A protein surface that mixes hydrocarbon with charged and polar groups poses a double problem: a partner must shield the first from water without stranding the others. The largely helical site considered here, on an anti-sigma factor antagonist from Gammaproteobacteria, is such a surface, and the binder is a nanobody.

Target sequence: MGFSNRQEADKTVVEIGEARLDASQATPFRDYMFDLINQGQTQLVVDLSQVNFMDSSGLGAIVSVLKQLGDKGAVELASPQKAVNDLFDLTCMDQIFTIHPSVDQALSGKPH

Starting nanobody: QVQLQESGGGLVQAGGSLRLSCTTSGFTGDDYIVSWFRQAPGEEREFVGRIVLIRSVTRYADSVKGRFTISRDNAKNTFYLQMNSLKTEDTAVYYCAALSYLTLQEYWGQGTQVTVSS

The predicted pose of the binder on its target:
């Protein structure tokens, strides 16, 4: 488990191999993403397909990635399970992130 | 502590314009969404529009799209709702609200009345 990434066309797909994105994983995830950004990976897709739980710590980590990118790139979210998508709905995350039902759709270049 | 105060409401004729202000204090950075809502008597509170502070991204309800515009004056810690081409159905109490992404807390102003007469 842990985090991994792969290059797909002009995007870096980051997989969260953890079932929970909570206080225990929030900082490791943020640091992993910051390292990718510092290495020049600025077109990011976060694959949430294995994540079945997220709390405010995890949400804060994802928002901090958006802030770190600023105008240098984009971070989009893909494949949230129902519980995570419900959290995104409650917190209006679709206002600041493009959220795709699948990684394939995120990679298609289809606008949100 | 985060506080929001609306001002600028009043009586305006249909077809007219009005600008509301939402003066804020206590924000600790740009980790907020600022939203406008409205509520007419006997109705549920309705989303009007929203600005995400991190990237200044705006979104509007279909009923006001093209007529209402949100803007921001950072020097005055103030958000504006410019309302053009007003209709009688825009009559409501207008609220500004903020959501913190870091705490998931919501903060609300007290509201300002807008009345659009025909």
């Amino acid at each position: 488990m842990g985090f991994s990434n792969r290059q797909e066309a002009d995007k870096t797909v980051v997989e969260i191999g953890e079932a929970r994105l909570d206080a225990s994983q929030a900082t490791p995830f943020r640091d992993y993403m910051f390292d990718l950004i510092n290495q020049g990976q600025t077109q990011l897709v976060v694959d949430l397909s294995q994540v079945n739980f997220m709390d405010s710590s995890g949400l804060g980590a994802i928002v901090s990635v958006l802030k770190q990118l600023g105008d240098k790139g984009a971070v989009e979210l893909a494949s949230p399970q129902k519980a995570v998508n419900d959290l995104f709905d409650l917190t209006c995350m679709d206002q600041i992130f493009t959220i795709h039902p699948s990684v394939d759709q995120a990679l298609s270049g289809k606008p949100h | 502590q985060v506080q929001l105060q609306e001002s600028g409401g009043g009586l305006v004729q249909a077809g007219g314009s009005l600008r509301l202000s939402c003066t804020t204090s206590g924000f600790t950075g740009d980790d907020y969404i600022v939203s406008w809502f409205r509520q007419a008597p006997g109705e549920e509170r309705e989303f009007v529009g929203r600005i995400v502070l991190i990237r200044s991204v705006t979104r509007y309800a279909d009923s006001v799209k093209g007529r209402f515009t949100i803007s921001r004056d950072n020097a005055k810690n103030t958000f504006y709702l410019q309302m053009n081409s007003l209709k009688t159905e825009d009559t409501a109490v207008y609220y500004c609200a903020a959501l913190s992404y870091l705490t998931l807390q919501e903060y609300w102003g007290q509201g300002t009345q807008v009345t659009v007469s025909s």

All structures and effects on binding come from computational prediction, not measurement. Residues are numbered sequentially along each chain, without an antibody numbering scheme. Each design makes one mutation in the parent sequence, meaning the best nanobody so far, and only an improvement replaces that parent.

With L104->T, predicted binding deteriorates sharply relative to the starting sequence. In the binder's CDR3 loop, L104 rests against target S56. Threonine is shorter and more polar, so it may supply too little nonpolar surface, although no reliable complex emerges to show this.

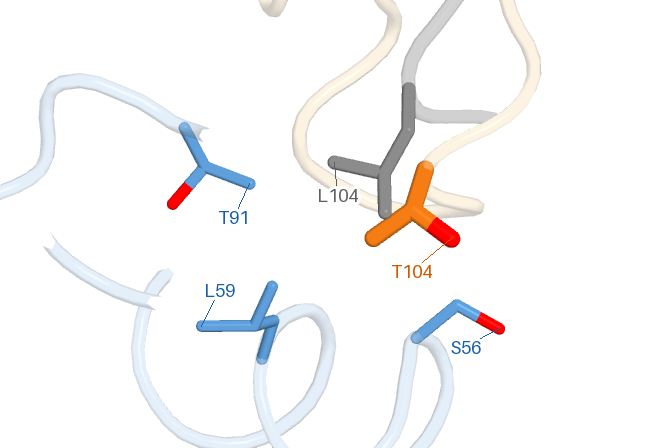
L104->T near target S56, L59 and T91, with the old side chain gray, the new one orange and target residues blue. Throughout, dashed lines are the polar contacts of just the one model drawn; the description keeps to bonds found in a majority of the models.

Computed against the parent sequence, R50->Q in CDR2 is negative for binding. Arginine lies against target C92 and Q95. Glutamine can still form hydrogen bonds but gives up length and charge, either of which could matter; its own contacts are uncertain.

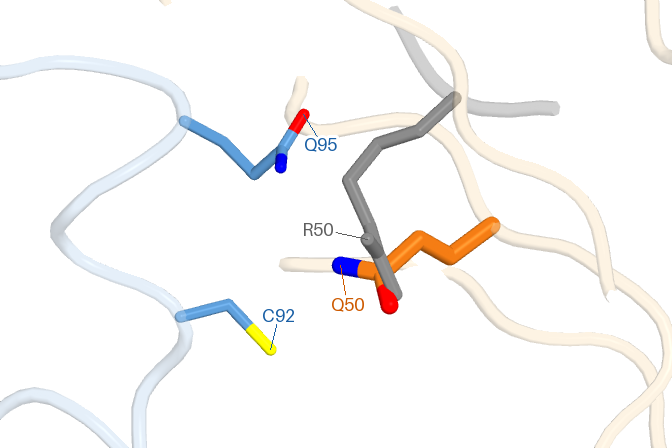
R50->Q beside target C92 and Q95.

If R50->L is made instead, the nanobody is expected to bind far worse. This design cannot be placed with confidence, but the result suggests that a shorter, purely hydrocarbon chain cannot replace arginine beside target C92 and Q95.

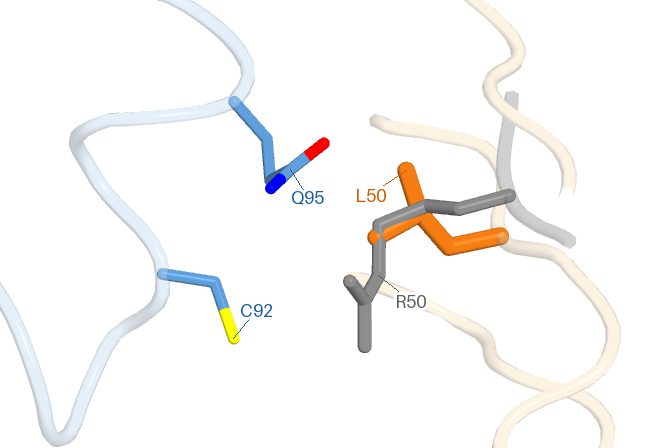
R50->L beside target C92 and Q95.

As a variant of the parent sequence, D31->E in CDR1 is a stronger predicted binder. Aspartate forms a salt bridge with target K67, whereas the longer glutamate has no lasting partner. Elsewhere, binder R55 gains a hydrogen bond to the backbone of target L66, and binder L104 leaves target S56. These exchanges do not clearly explain the gain. E31 is carried forward.

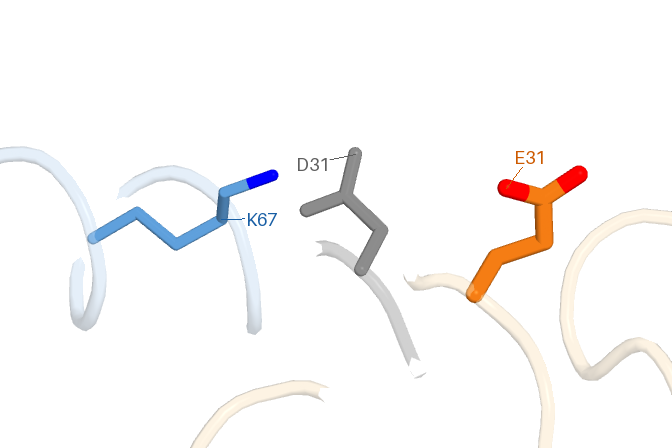
D31->E with target K67.

Y101->L in CDR3 reduces modelled binding relative to this new parent. Tyrosine covers target L59, V63 and T91, while leucine meets T91 and M93. Binder E31 now pairs with target K67 and binder L104 returns to target S56, but these contacts apparently cannot make up for the broad ring.

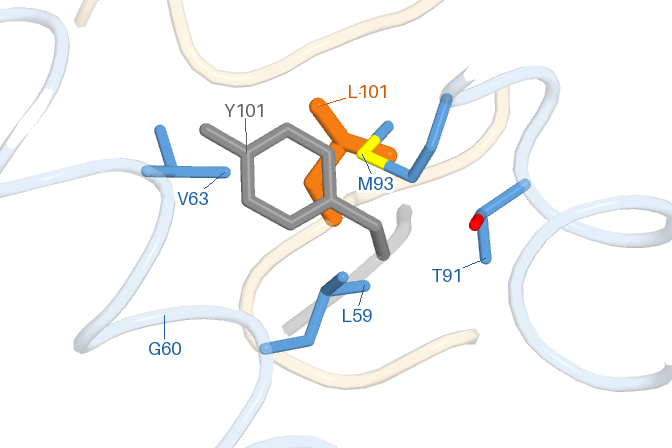
Y101->L among target L59, G60, V63, T91 and M93.

With L102->Y, at the next CDR3 position, predicted binding falls far below that of the parent sequence. L102 makes a backbone hydrogen bond with target S56. Tyrosine has the same backbone atoms, so its bulk may be unsettling the loop, though the resulting geometry is uncertain.

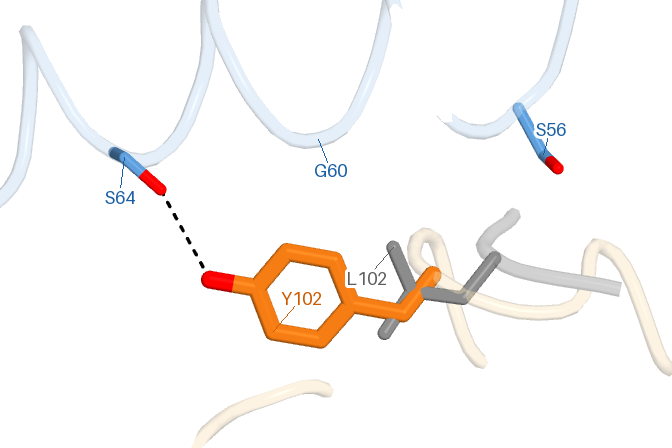
L102->Y near target S56, G60 and S64.

The computed outcome of Y101->W is essentially flat for binding. Tryptophan keeps tyrosine's contacts with target L59, V63 and T91 and adds G60 and M93. Binder I33 gains target T91 and C92, while binder L99 loses T91. A larger aromatic ring thus seems to fit without net benefit, and the parent sequence keeps Y101.

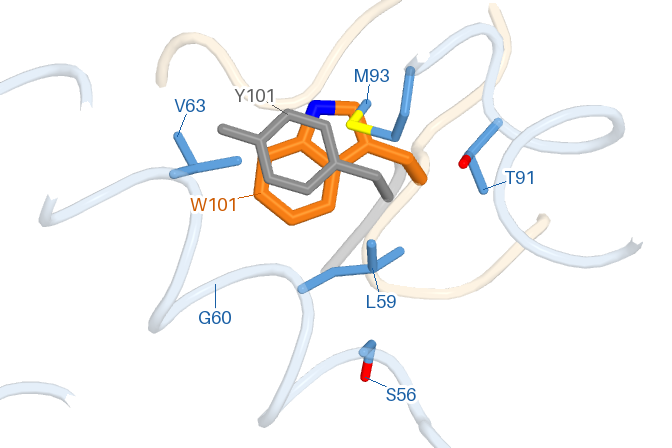
Y101->W among target S56, L59, G60, V63, T91 and M93.

If L99->N is made in CDR3, the nanobody is predicted to bind much more weakly. Leucine nestles against target L90 and T91, whereas the asparagine design finds no dependable position. The two residues are similar in size, which points to the cost of burying a polar amide in place of hydrocarbon.

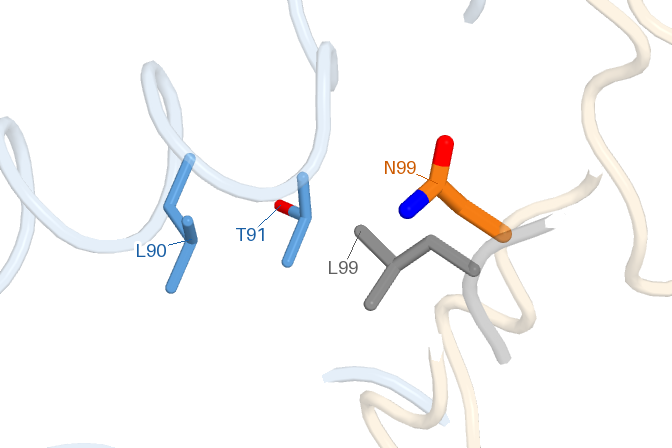
L99->N beside target L90 and T91.

The design carrying R50->Y is a far weaker binder than its parent in the prediction. In this parent, R50 touches target C92 and Q95 and also hydrogen bonds to Q95. Tyrosine gives no trustworthy arrangement. Like glutamine and leucine, it lacks the flexible, positively charged reach that this position appears to need.

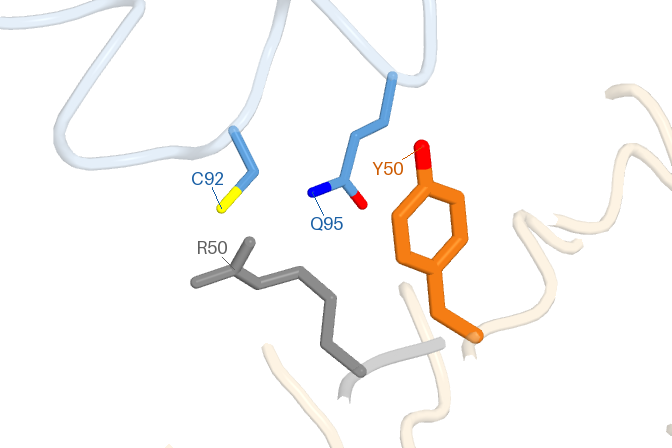
R50->Y beside target C92 and Q95.

What L104->V does is greatly reduce expected binding. In the current parent, L104 sits against target L87 and L90; where valine would sit is unclear. Valine has threonine's shape without its hydroxyl, so the two losses together implicate short reach or branching near the backbone more than polarity.

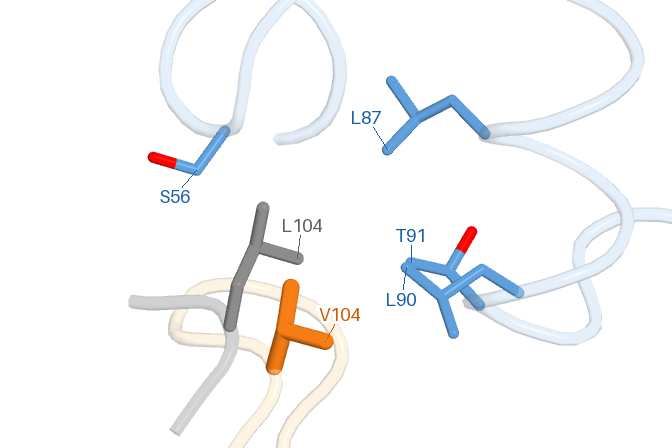
L104->V near target S56, L87, L90 and T91.

For T58->H in CDR2, computed binding deteriorates steeply. Threonine only grazes target Q95, and the histidine design yields no well-defined complex, so the contacts do not explain the loss. An effect on the shape of CDR2 is one possibility.

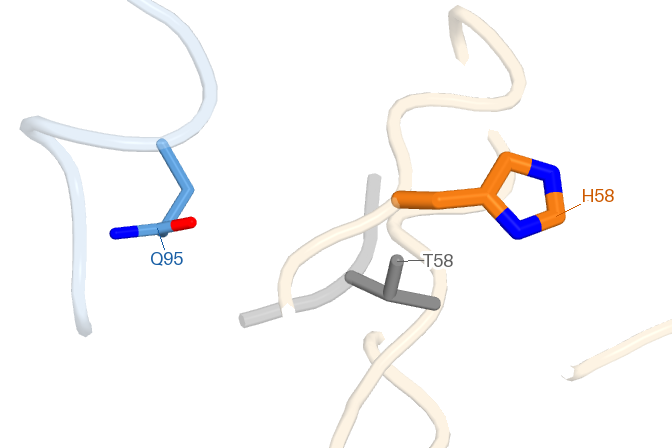
T58->H near target Q95.

Modelled against the parent sequence, L102->M is strongly negative for binding. Methionine retains leucine's backbone hydrogen bond with target S56 and adds a contact with G60, which leaves the loss unexplained. Touching more of the target does not guarantee a better design.

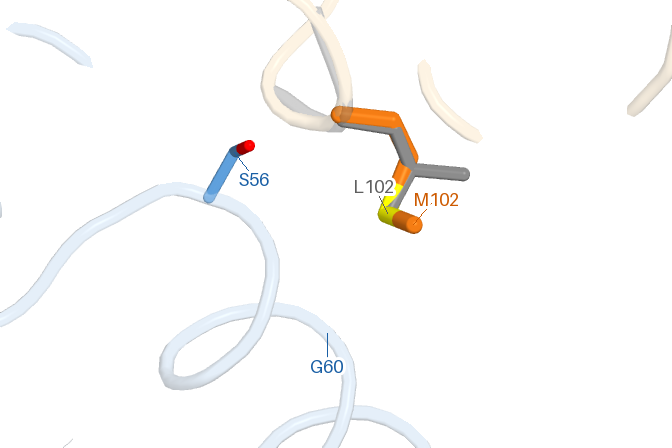
L102->M beside target S56 and G60.

If Y101->H is made, much poorer binding is predicted. Histidine is aromatic, but smaller and more polar than the tyrosine that spans target L59, V63 and T91, and its placement is unresolved. Taken with leucine and tryptophan, it suggests that this patch favors a broad, mostly nonpolar ring.

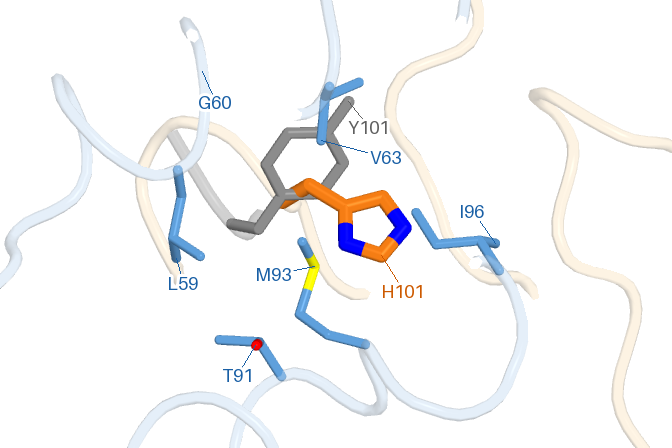
Y101->H among target L59, G60, V63, T91, M93 and I96.

As a variant of the parent sequence, V57->W in CDR2 is a much weaker computed binder. Valine lies against target Q95 and makes a backbone hydrogen bond with it. The bulky indole may prevent so close an approach, though there is no reliable structure to confirm it.

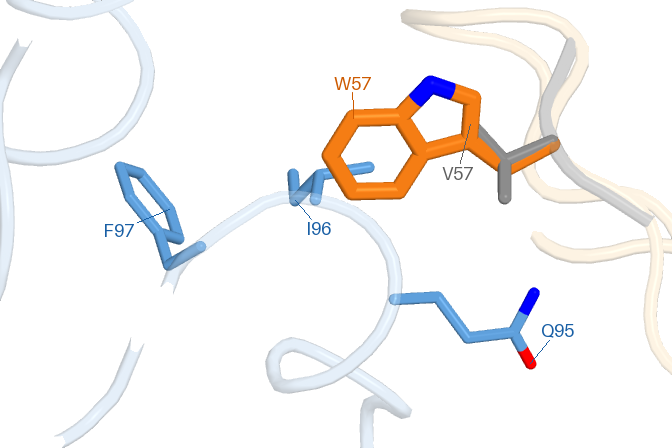
V57->W, overlaid on the parent's pose, with target Q95, I96 and F97.

The effect of I54->V, also in CDR2, is to boost predicted binding. Isoleucine touches target V63, K67 and I96; valine, one carbon smaller, keeps V63 and I96. Binder I33 gains contact with target C92, while binder R50 loses its hydrogen bond to target Q95. The smaller side chain may let the loop settle more comfortably. V54 joins E31 in the parent sequence.

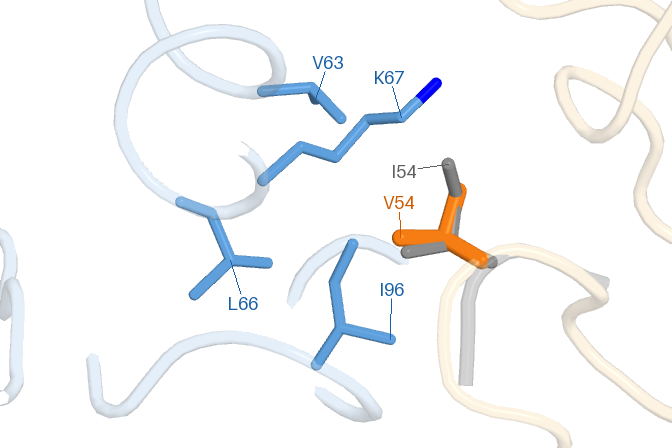
I54->V among target V63, L66, K67 and I96.

With V54->Q, modelled binding deteriorates severely relative to that parent, and no convincing complex is obtained. Valine's partners, target V63 and I96, offer no side-chain hydrogen bonds, so a longer, polar amide is probably a poor match.

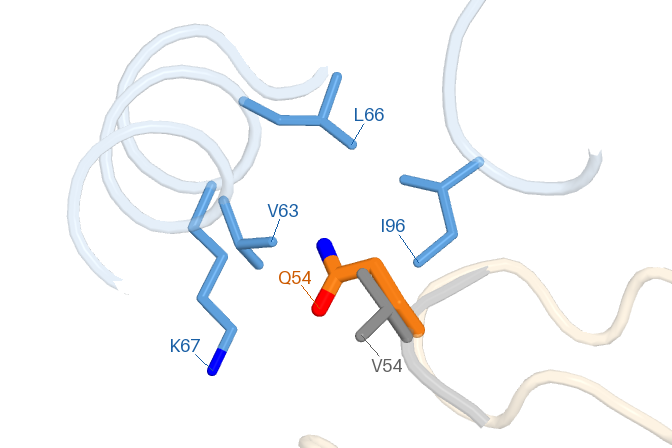
V54->Q among target V63, L66, K67 and I96.

The best design of the series carries D31->E and I54->V. It ranks far above the start in predicted binding, and its interface is modelled with moderate confidence.

Its sequence: QVQLQESGGGLVQAGGSLRLSCTTSGFTGDEYIVSWFRQAPGEEREFVGRIVLVRSVTRYADSVKGRFTISRDNAKNTFYLQMNSLKTEDTAVYYCAALSYLTLQEYWGQGTQVTVSS

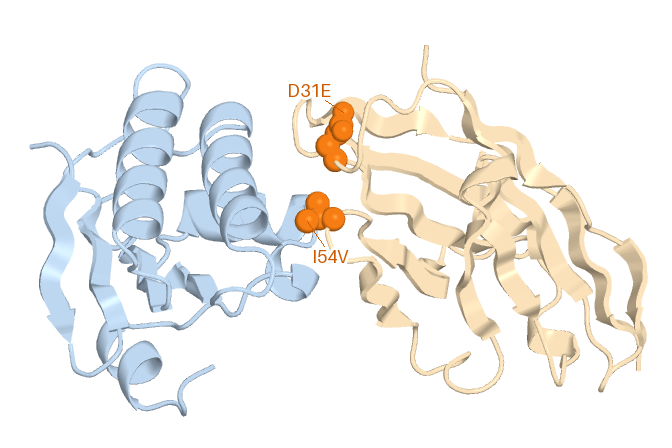
The whole complex, with the target pale blue, the binder pale orange and the side chains of E31 and V54 as orange spheres.

On this target, the predictions favor nonpolar side chains of closely matched size against the helices. In CDR3, that means a large aromatic residue at 101, tyrosine or tryptophan, over target L59, V63, T91 and M93. Leucine is preferred at 99 against target L90 and T91, at 104 against target L87, and at 102, which makes the backbone hydrogen bond with target S56. In CDR2, a compact valine at 54 suits target V63 and I96.

Around target Q95, the predictions favor keeping binder R50, V57 and T58. Binder I33, V52 and R55 add packing, and salt bridges join binder R59 to target D94 and binder D30 to target K67, though no mutation tests these positions. Glutamate is preferred over aspartate at 31 despite having no steady contact. The changes to avoid are polar residues at 54 and 99, smaller side chains at 101 and 104, bulky rings at 57, 58 and 102, methionine at 102, and loss of the arginine at 50.